# Fitting a minibinder to a cyclic nucleotide-binding domain

The surface this binder covers is a largely hydrophobic helical face, bordered by strands, loops and charged side chains. It belongs to a cyclic nucleotide-binding domain-containing protein from Bacteroidota, and the 67-residue binder lays two helices against it. All structures and binding effects here are computed, and none is measured.

Target sequence: MDKVREHIASLFKLSEGQASIFLSEFTRKEFKKNDIFMESGKICNKIGLIERGLMKCVFNKNGDEIIFEFAFENNFISDYYSFLTNTPSAKEIRCIEDTTVYVITRESLERLGRDHPFIESMSGQMNQMLFLKMHDRLKSSLLDSAVERYIKLISERSDLVQRIPQYLIASYLNIKPETVSRIRKKYII

Starting binder: RRRRRRRAEILEPLLEELQQLLQAYANAMKGKNSSSSSRFLRFMQESFQEAEELFEEFLREIEEEEE

Predicted structure:
């Protein structure tokens, strides 16, 4: 918790007291590999903060699993479309390692906002950060080569390519596993 | 071809989510009179429009290939 608190305080420019208040409504949950964090077809009313572990964010289309994002330590994770619109999620969020997540419900976050004015400012900053991340992901998918997308993935965390099974990386990059192998050999990091 | 059409189907929901994040930020900033907030909102609006234009161009390229 102390590492998570320090990260949140730095990220949102909060005092230690403010970070503690924000985190006070989170519940620590343990997930096993392959457990579902967010089930497709359900309305998402929660936001997770990953302490340790790894998740994939997928669309299931005609029996095909399509990965659009990986989430790892210190990432917030949710179906933000579902969360913001109160409509059923088109996404599934699933653990690909044993994962520890701090979870806050919409109701608890709304309560914190009523009791603590800084929460509103922090929510705006979070929306800004998420927007920039999603914008980058969309542009990358339209403009970048598979190699460029691979390099961006490892630049976020150098250990991700060792932790993520190669077939999931191939799915994310929309290329064959053999092509991932060639890229890894050429760009050893 | 199929991969490009399939990619378009994945990207459209992402564009919609981007729009929702922009709207949520705009709503949270109503009544706040800060040059920093206004500058960020304008940047987000321009960035969203850029994303829309890139996606529309991608769709046009797919359609031309299928012709």
């Amino acid at each position: 918790m102390d590492k998570v608190r320090e990260h949140i305080a730095s990220l949102f420019k909060l005092s230690e007291g403010q970070a503690s208040i924000f985190l006070s409504e989170f519940t620590r949950k343990e997930f096993k590999k392959n457990d579902i964090f967010m089930e497709s077809g359900k309305i998402c009313n929660k936001i997770g903060l990953i302490e340790r572990g790894l998740m994939k964010c997928v669309f299931n289309k005609n029996g095909d699993e399509i990965i659009f994002e990986f989430a790892f330590e210190n990432n917030f994770i949710s179906d933000y479309y579902s969360f913001l619109t109160n409509t059923p999620s088109a996404k599934e969020i699933r653990c690909i390692e044993d994962t520890t997540v701090y979870v806050i419900t919409r109701e608890s976050l709304e309560r914190l906002g009523r009791d603590h004015p800084f929460i509103e400012s922090m929510s705006g900053q979070m929306n800004q950060m998420l927007f920039l991340k999603m914008h980058d992901r969309l542009k990358s998918s339209l403009l970048d080569s598979a190699v460029e997308r691979y390099i961006k993935l490892i630049s976020e965390r150098s250990d991700l390519v060792q932790r993520i099974p190669q077939y999931l990386i191939a799915s994310y990059l929309n290329i064959k596993p053999e092509t991932v192998s060639r890229i890894r050999k050429k760009y050893i990091i | 071809r199929r991969r490009r059409r399939r990619r378009a189907e994945i990207l459209e929901p992402l564009l919609e989510e981007l729009q929702q994040l922009l709207q949520a930020y705009a709503n949270a900033m109503k009544g706040k009179n800060s040059s920093s907030s206004s500058r960020f909102l304008r940047f987000m609006q321009e960035s969203f429009q850029e994303a829309e234009e890139l996606f529309e161009e991608f769709l046009r390229e797919i359609e031309e290939e299928e012709e």

Each mutant is made from, and compared with, the best design so far, called the incumbent. Substitutions are always in the binder.

## 1. Y25F + M44L + F58I

Is Y25F + M44L + F58I predicted to weaken or strengthen the binder's grip?

Result: It greatly weakens the predicted grip. In the starting design, Tyr25 on helix 1 grazes target Asn127 and Gln128, while Met44 and Phe58 on helix 2 rest against target Phe131 and Leu142, respectively. The mutant cannot be placed reliably, so its contacts cannot show which substitution is responsible.

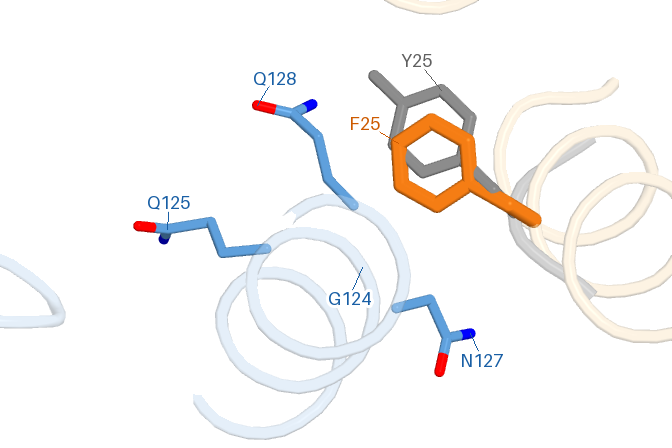
Y25F, overlaid on the earlier pose near target Asn127 and Gln128, with the old side chain gray, the new one orange and target residues blue. Here and below, any dashes link polar atoms that lie close in one sampled model; some don't hold up in repeat predictions, and the text doesn't count them.

## 2. R6K + Y25M + K32V

For predicted binding, is R6K + Y25M + K32V an improvement or a regression?

Result: A regression. Arg6 only brushes the target, whereas Lys6 forms a salt bridge with target Asp64. Met25 settles against target Asn127, Gln128 and Phe131, and loop position 32 makes no lasting contact either way. These apparent gains do not explain the decline.

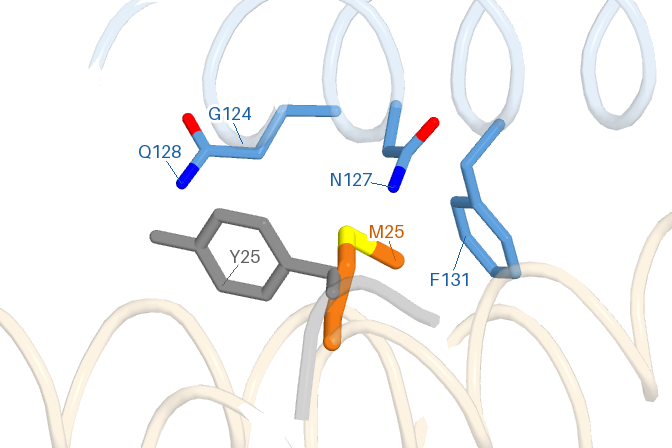
Y25M beside target Asn127, Gln128 and Phe131.

## 3. L21F

In which direction is L21F expected to shift affinity?

Result: Neither; predicted affinity is about the same, and the incumbent stays. Leu21 on helix 1 lies against target Leu84, Leu130 and Met134. Phenylalanine keeps these partners and reaches target Asn127 and Phe131. The site seems to accept a larger hydrophobic group without rewarding it.

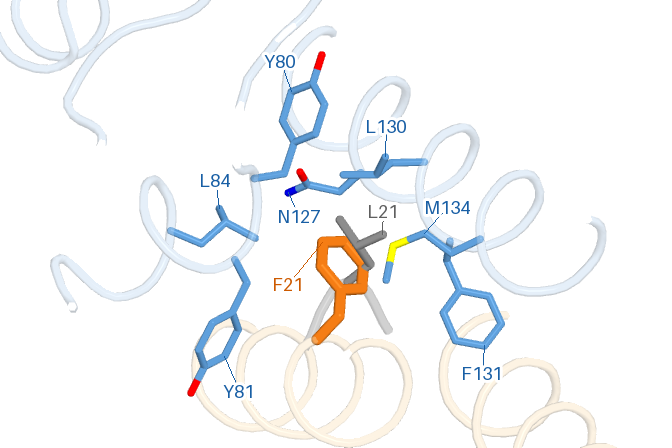
L21F among target Leu84, Asn127, Leu130, Phe131 and Met134.

## 4. R7Q + E16K

Does R7Q + E16K weaken or strengthen the modelled grip?

Result: It strengthens the modelled grip, and the mutant becomes the incumbent. Arg7, early in helix 1, hydrogen-bonds to the backbone of target Ser141 but sits near the like-charged target Arg149. Neutral Gln7 keeps the bond, plausibly without the repulsion. Lys16 leans on target Tyr81, which Glu16 only skims. Either substitution could supply the gain.

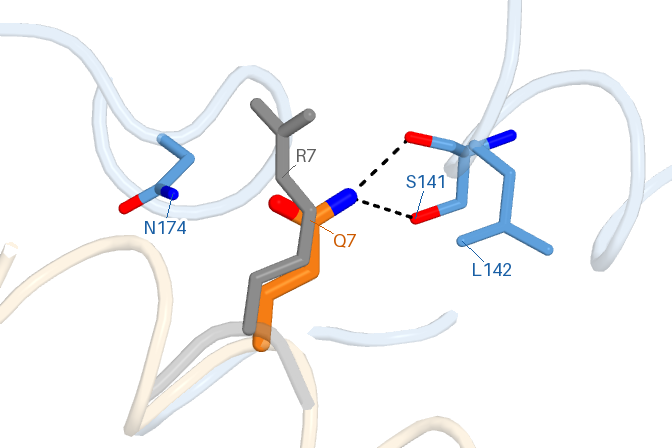
R7Q near target Ser141, Leu142 and Asn174.

## 5. R3T + A24Y

Is R3T + A24Y a predicted improvement or regression over the incumbent?

Result: Neither; it is predicted to perform on par and is not kept. Thr3 retains Arg3's backbone hydrogen bond to target Asn174, though not its packing there. Tyr24 meets target Leu84 just as alanine does, so the added ring finds no new partner.

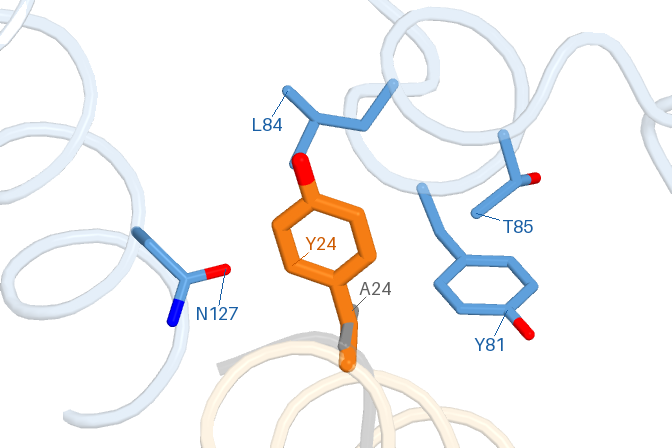
A24Y near target Tyr81 and Leu84, with the old binder overlaid on the new pose.

## 6. L18F

Which way should L18F move predicted affinity?

Result: Downward; affinity likely drops. Leu18, midway along helix 1, nestles against target Phe131, Met134 and His135. Phenylalanine trades His135 for target Leu138, and binder residues 9, 10 and 16 lose contacts. A broad, rigid ring may fit poorly here and nudge the helix.

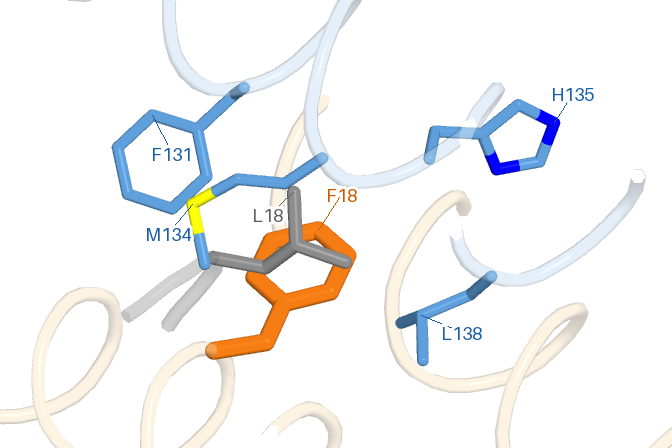
L18F among target Phe131, Met134, His135 and Leu138.

## 7. Y25E + L54F

Is Y25E + L54F expected to loosen or tighten the grip?

Result: It loosens the predicted grip. Glu25 hydrogen-bonds to target Gln128 but gives up the tyrosine's packing against that residue and target Gly124. On helix 2, Leu54 touches target Lys139 and Leu143, whereas Phe54 merely grazes target Leu142. Lost packing at either site could be the cause.

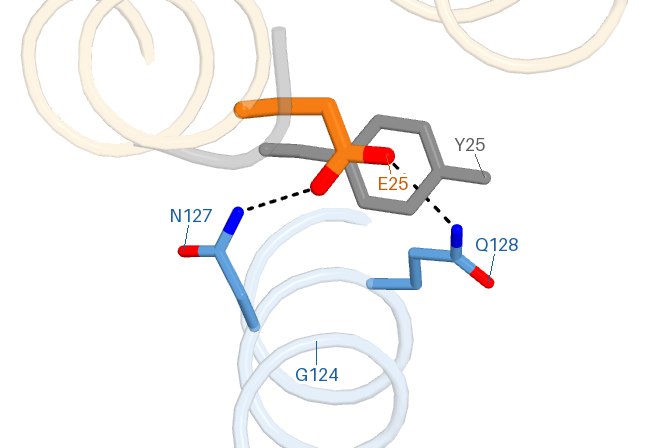
Y25E beside target Gly124, Asn127 and Gln128.

## 8. E17Y

In computed binding, is E17Y a step forward or back?

Result: A step forward, making this mutant the incumbent. Glu17 on helix 1 forms a salt bridge with target Lys91 but also lies near the negatively charged target Asp79. Tyrosine hydrogen-bonds to Asp79 instead, keeps the bonds to the backbone of target Tyr80 and Tyr81, and still rests against Tyr81. Replacing a repulsion with a hydrogen bond apparently outweighs losing the salt bridge.

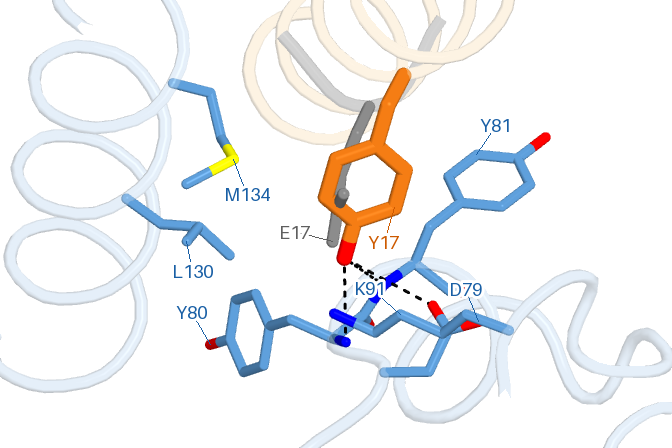
E17Y near target Asp79, Tyr80, Tyr81 and Lys91.

## 9. L18M + L22P

In which direction is L18M + L22P predicted to shift affinity?

Result: Sharply downward in the prediction. Met18 keeps leucine's contacts with target Phe131, Met134 and His135 but loses target Leu138. Position 22 only brushes Phe131 before and after, while neighboring binder Leu21 loses its backbone bond to target Asn127. Proline cannot donate a helical hydrogen bond, which makes it the likelier cause, though it is not tested alone.

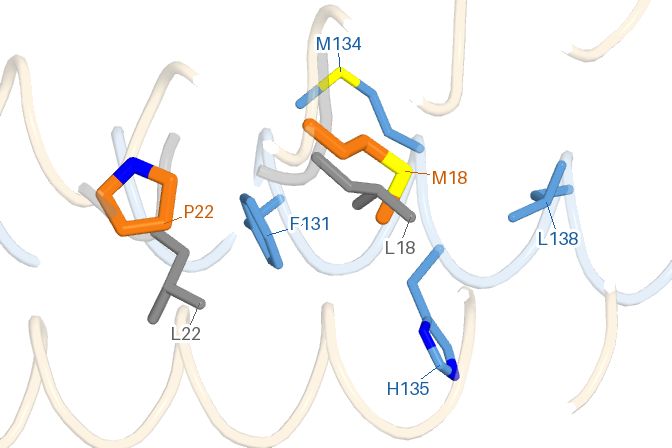
L18M + L22P facing target Phe131, Met134, His135 and Leu138.

## 10. P13E + S47L

Does P13E + S47L weaken or strengthen the predicted grip?

Result: It strengthens the predicted grip, and both substitutions pass into the incumbent. Glu13 keeps proline's contact with target Phe59, adds a salt bridge with target Lys61 and may steady helix 1. On helix 2, Leu47 meets target Phe131 and His135 as serine does, but offers those rings more nonpolar surface. The credit cannot be divided.

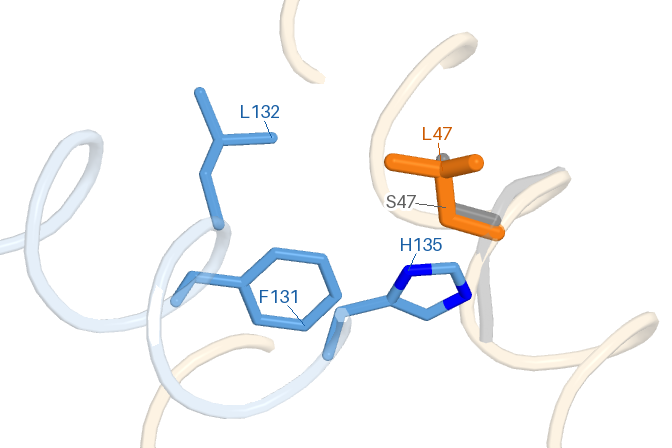
S47L against target Phe131, Leu132 and His135.

## 11. F58M

For modelled binding, is F58M an improvement or a regression?

Result: A regression. Both side chains touch target Leu142 from late in helix 2, although binder Glu9 and Tyr17 lose contacts elsewhere. The local contacts do not explain the drop; perhaps the ring covers Leu142 or braces the binder better than an aliphatic chain can.

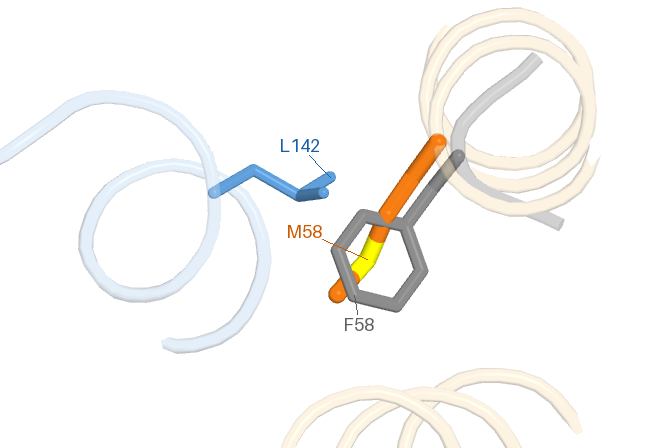
F58M next to target Leu142.

## 12. L22D + L54Y

Which way is L22D + L54Y expected to move affinity?

Result: Steeply downward; predicted affinity falls and no reliable binding arrangement emerges. In the incumbent, Leu22 skims target Phe131, and Leu54 lies against target Lys139 and Leu142. Aspartate may put a charge in nonpolar surroundings, and tyrosine may be too bulky, but neither explanation is isolated.

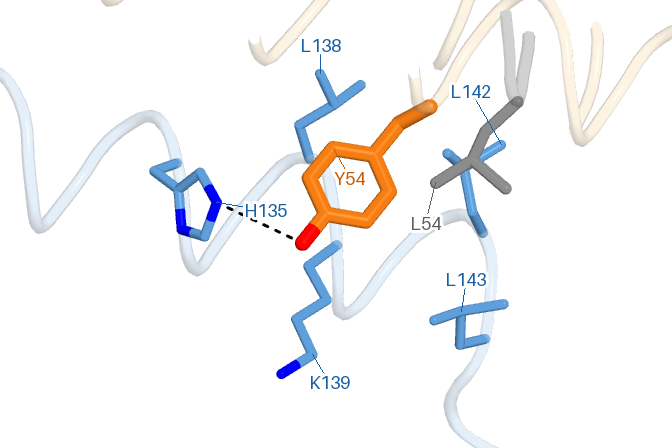
L54Y near target Leu138, Lys139, Leu142 and Leu143.

## 13. R6N

Is R6N predicted to weaken or strengthen the hold on the target?

Result: Neither; the predicted hold is essentially unchanged, and the incumbent stays. Arg6 hydrogen-bonds to the backbone of target Glu65 and rests against target Asn174. The shorter asparagine loses the bond and hardly reaches Asn174, suggesting that these peripheral contacts contribute little.

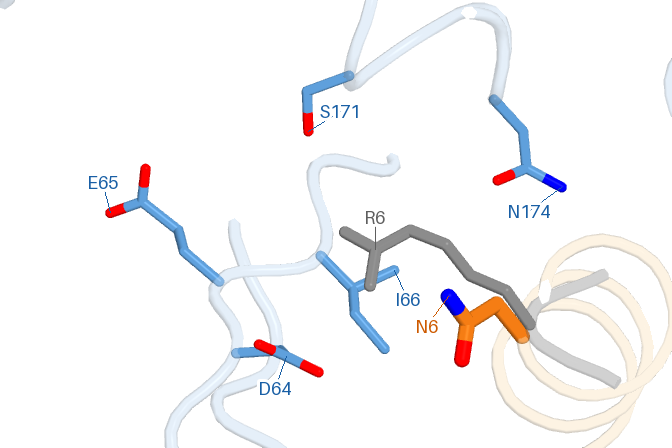
R6N near target Asp64, Glu65 and Asn174.

## 14. I10L + L14I + L18M

Is I10L + L14I + L18M a predicted improvement or regression?

Result: An improvement, and the mutant becomes the incumbent. All three positions line one face of helix 1. Leu10 adds target Phe68 to the existing contact with target Ile66. Ile14 adds target Met134 while keeping Phe68, Arg137 and Leu138, and Met18 retains target Phe131, Met134 and His135. The set seems to fit more closely, though no member can be singled out. Methionine at 18 is evidently acceptable here, adding to the suspicion of proline in mutant 9.

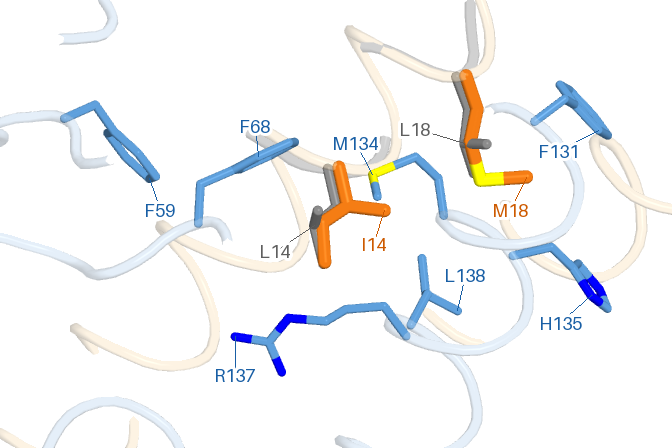
L14I + L18M against target Phe68, Phe131, Met134, His135 and Leu138.

## 15. Y25M + L47F

In which direction should Y25M + L47F shift computed affinity?

Result: Far downward in the prediction. Tyr25 now lies along target Gly124, Asn127 and Gln128 and hydrogen-bonds to Gln128; methionine keeps only Asn127. Phe47 still touches target His135 but loses leucine's contact with target Phe131. Either loss may matter.

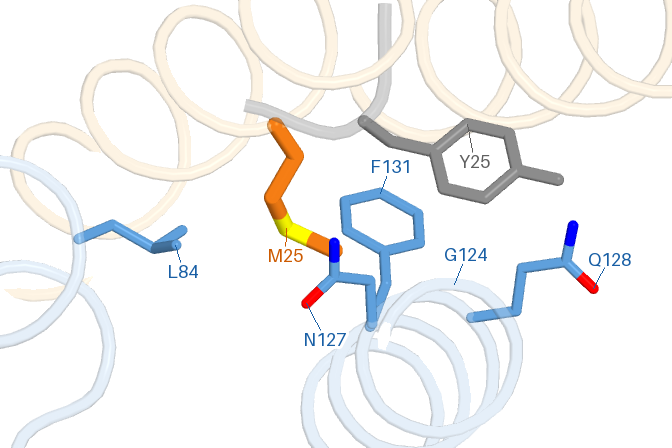
Y25M near target Gly124, Asn127 and Gln128.

## What this target wants

The best design is mutant 14, predicted to bind far better than the start, with a confidently modelled interface. It carries R7Q + I10L + P13E + L14I + E16K + E17Y + L18M + S47L.

Final binder: RRRRRRQAELLEEILKYMQQLLQAYANAMKGKNSSSSSRFLRFMQELFQEAEELFEEFLREIEEEEE

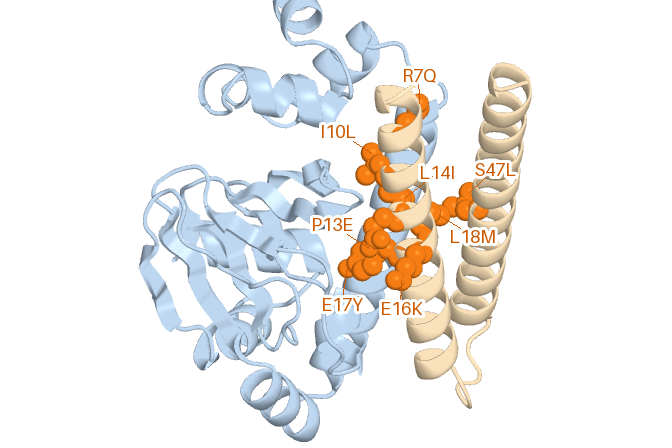
The final complex, with the target pale blue, the binder pale orange and side chains that differ from the start as orange spheres.

The predictions favor a hydrophobic stripe on helix 1, where binder Leu10, Leu11, Ile14, Leu15, Met18 and Leu21 cover target Ile66, Phe68 and the face from Leu130 to Leu142. Position 18 does better with leucine or methionine than with phenylalanine, while position 21 accepts the ring. On helix 2, they favor keeping binder Met44 and Leu47 against target Phe131, Leu54 against Lys139, and Phe58 against Leu142.

Around this core, they favor side chains suited to nearby charges: neutral glutamine at binder position 7, glutamate at 13 near target Lys61 and Lys91, and tyrosine at 17 near target Asp79 and Tyr81. Of these, only Tyr17 is tested alone. Binder position 6 appears more forgiving.

The predictions argue against proline or aspartate at binder position 22, aromatic rings at 47 or 54, and replacing Tyr25, although each of these warnings comes from combined substitutions. Throughout, they favor good fit and compatible charge over added bulk.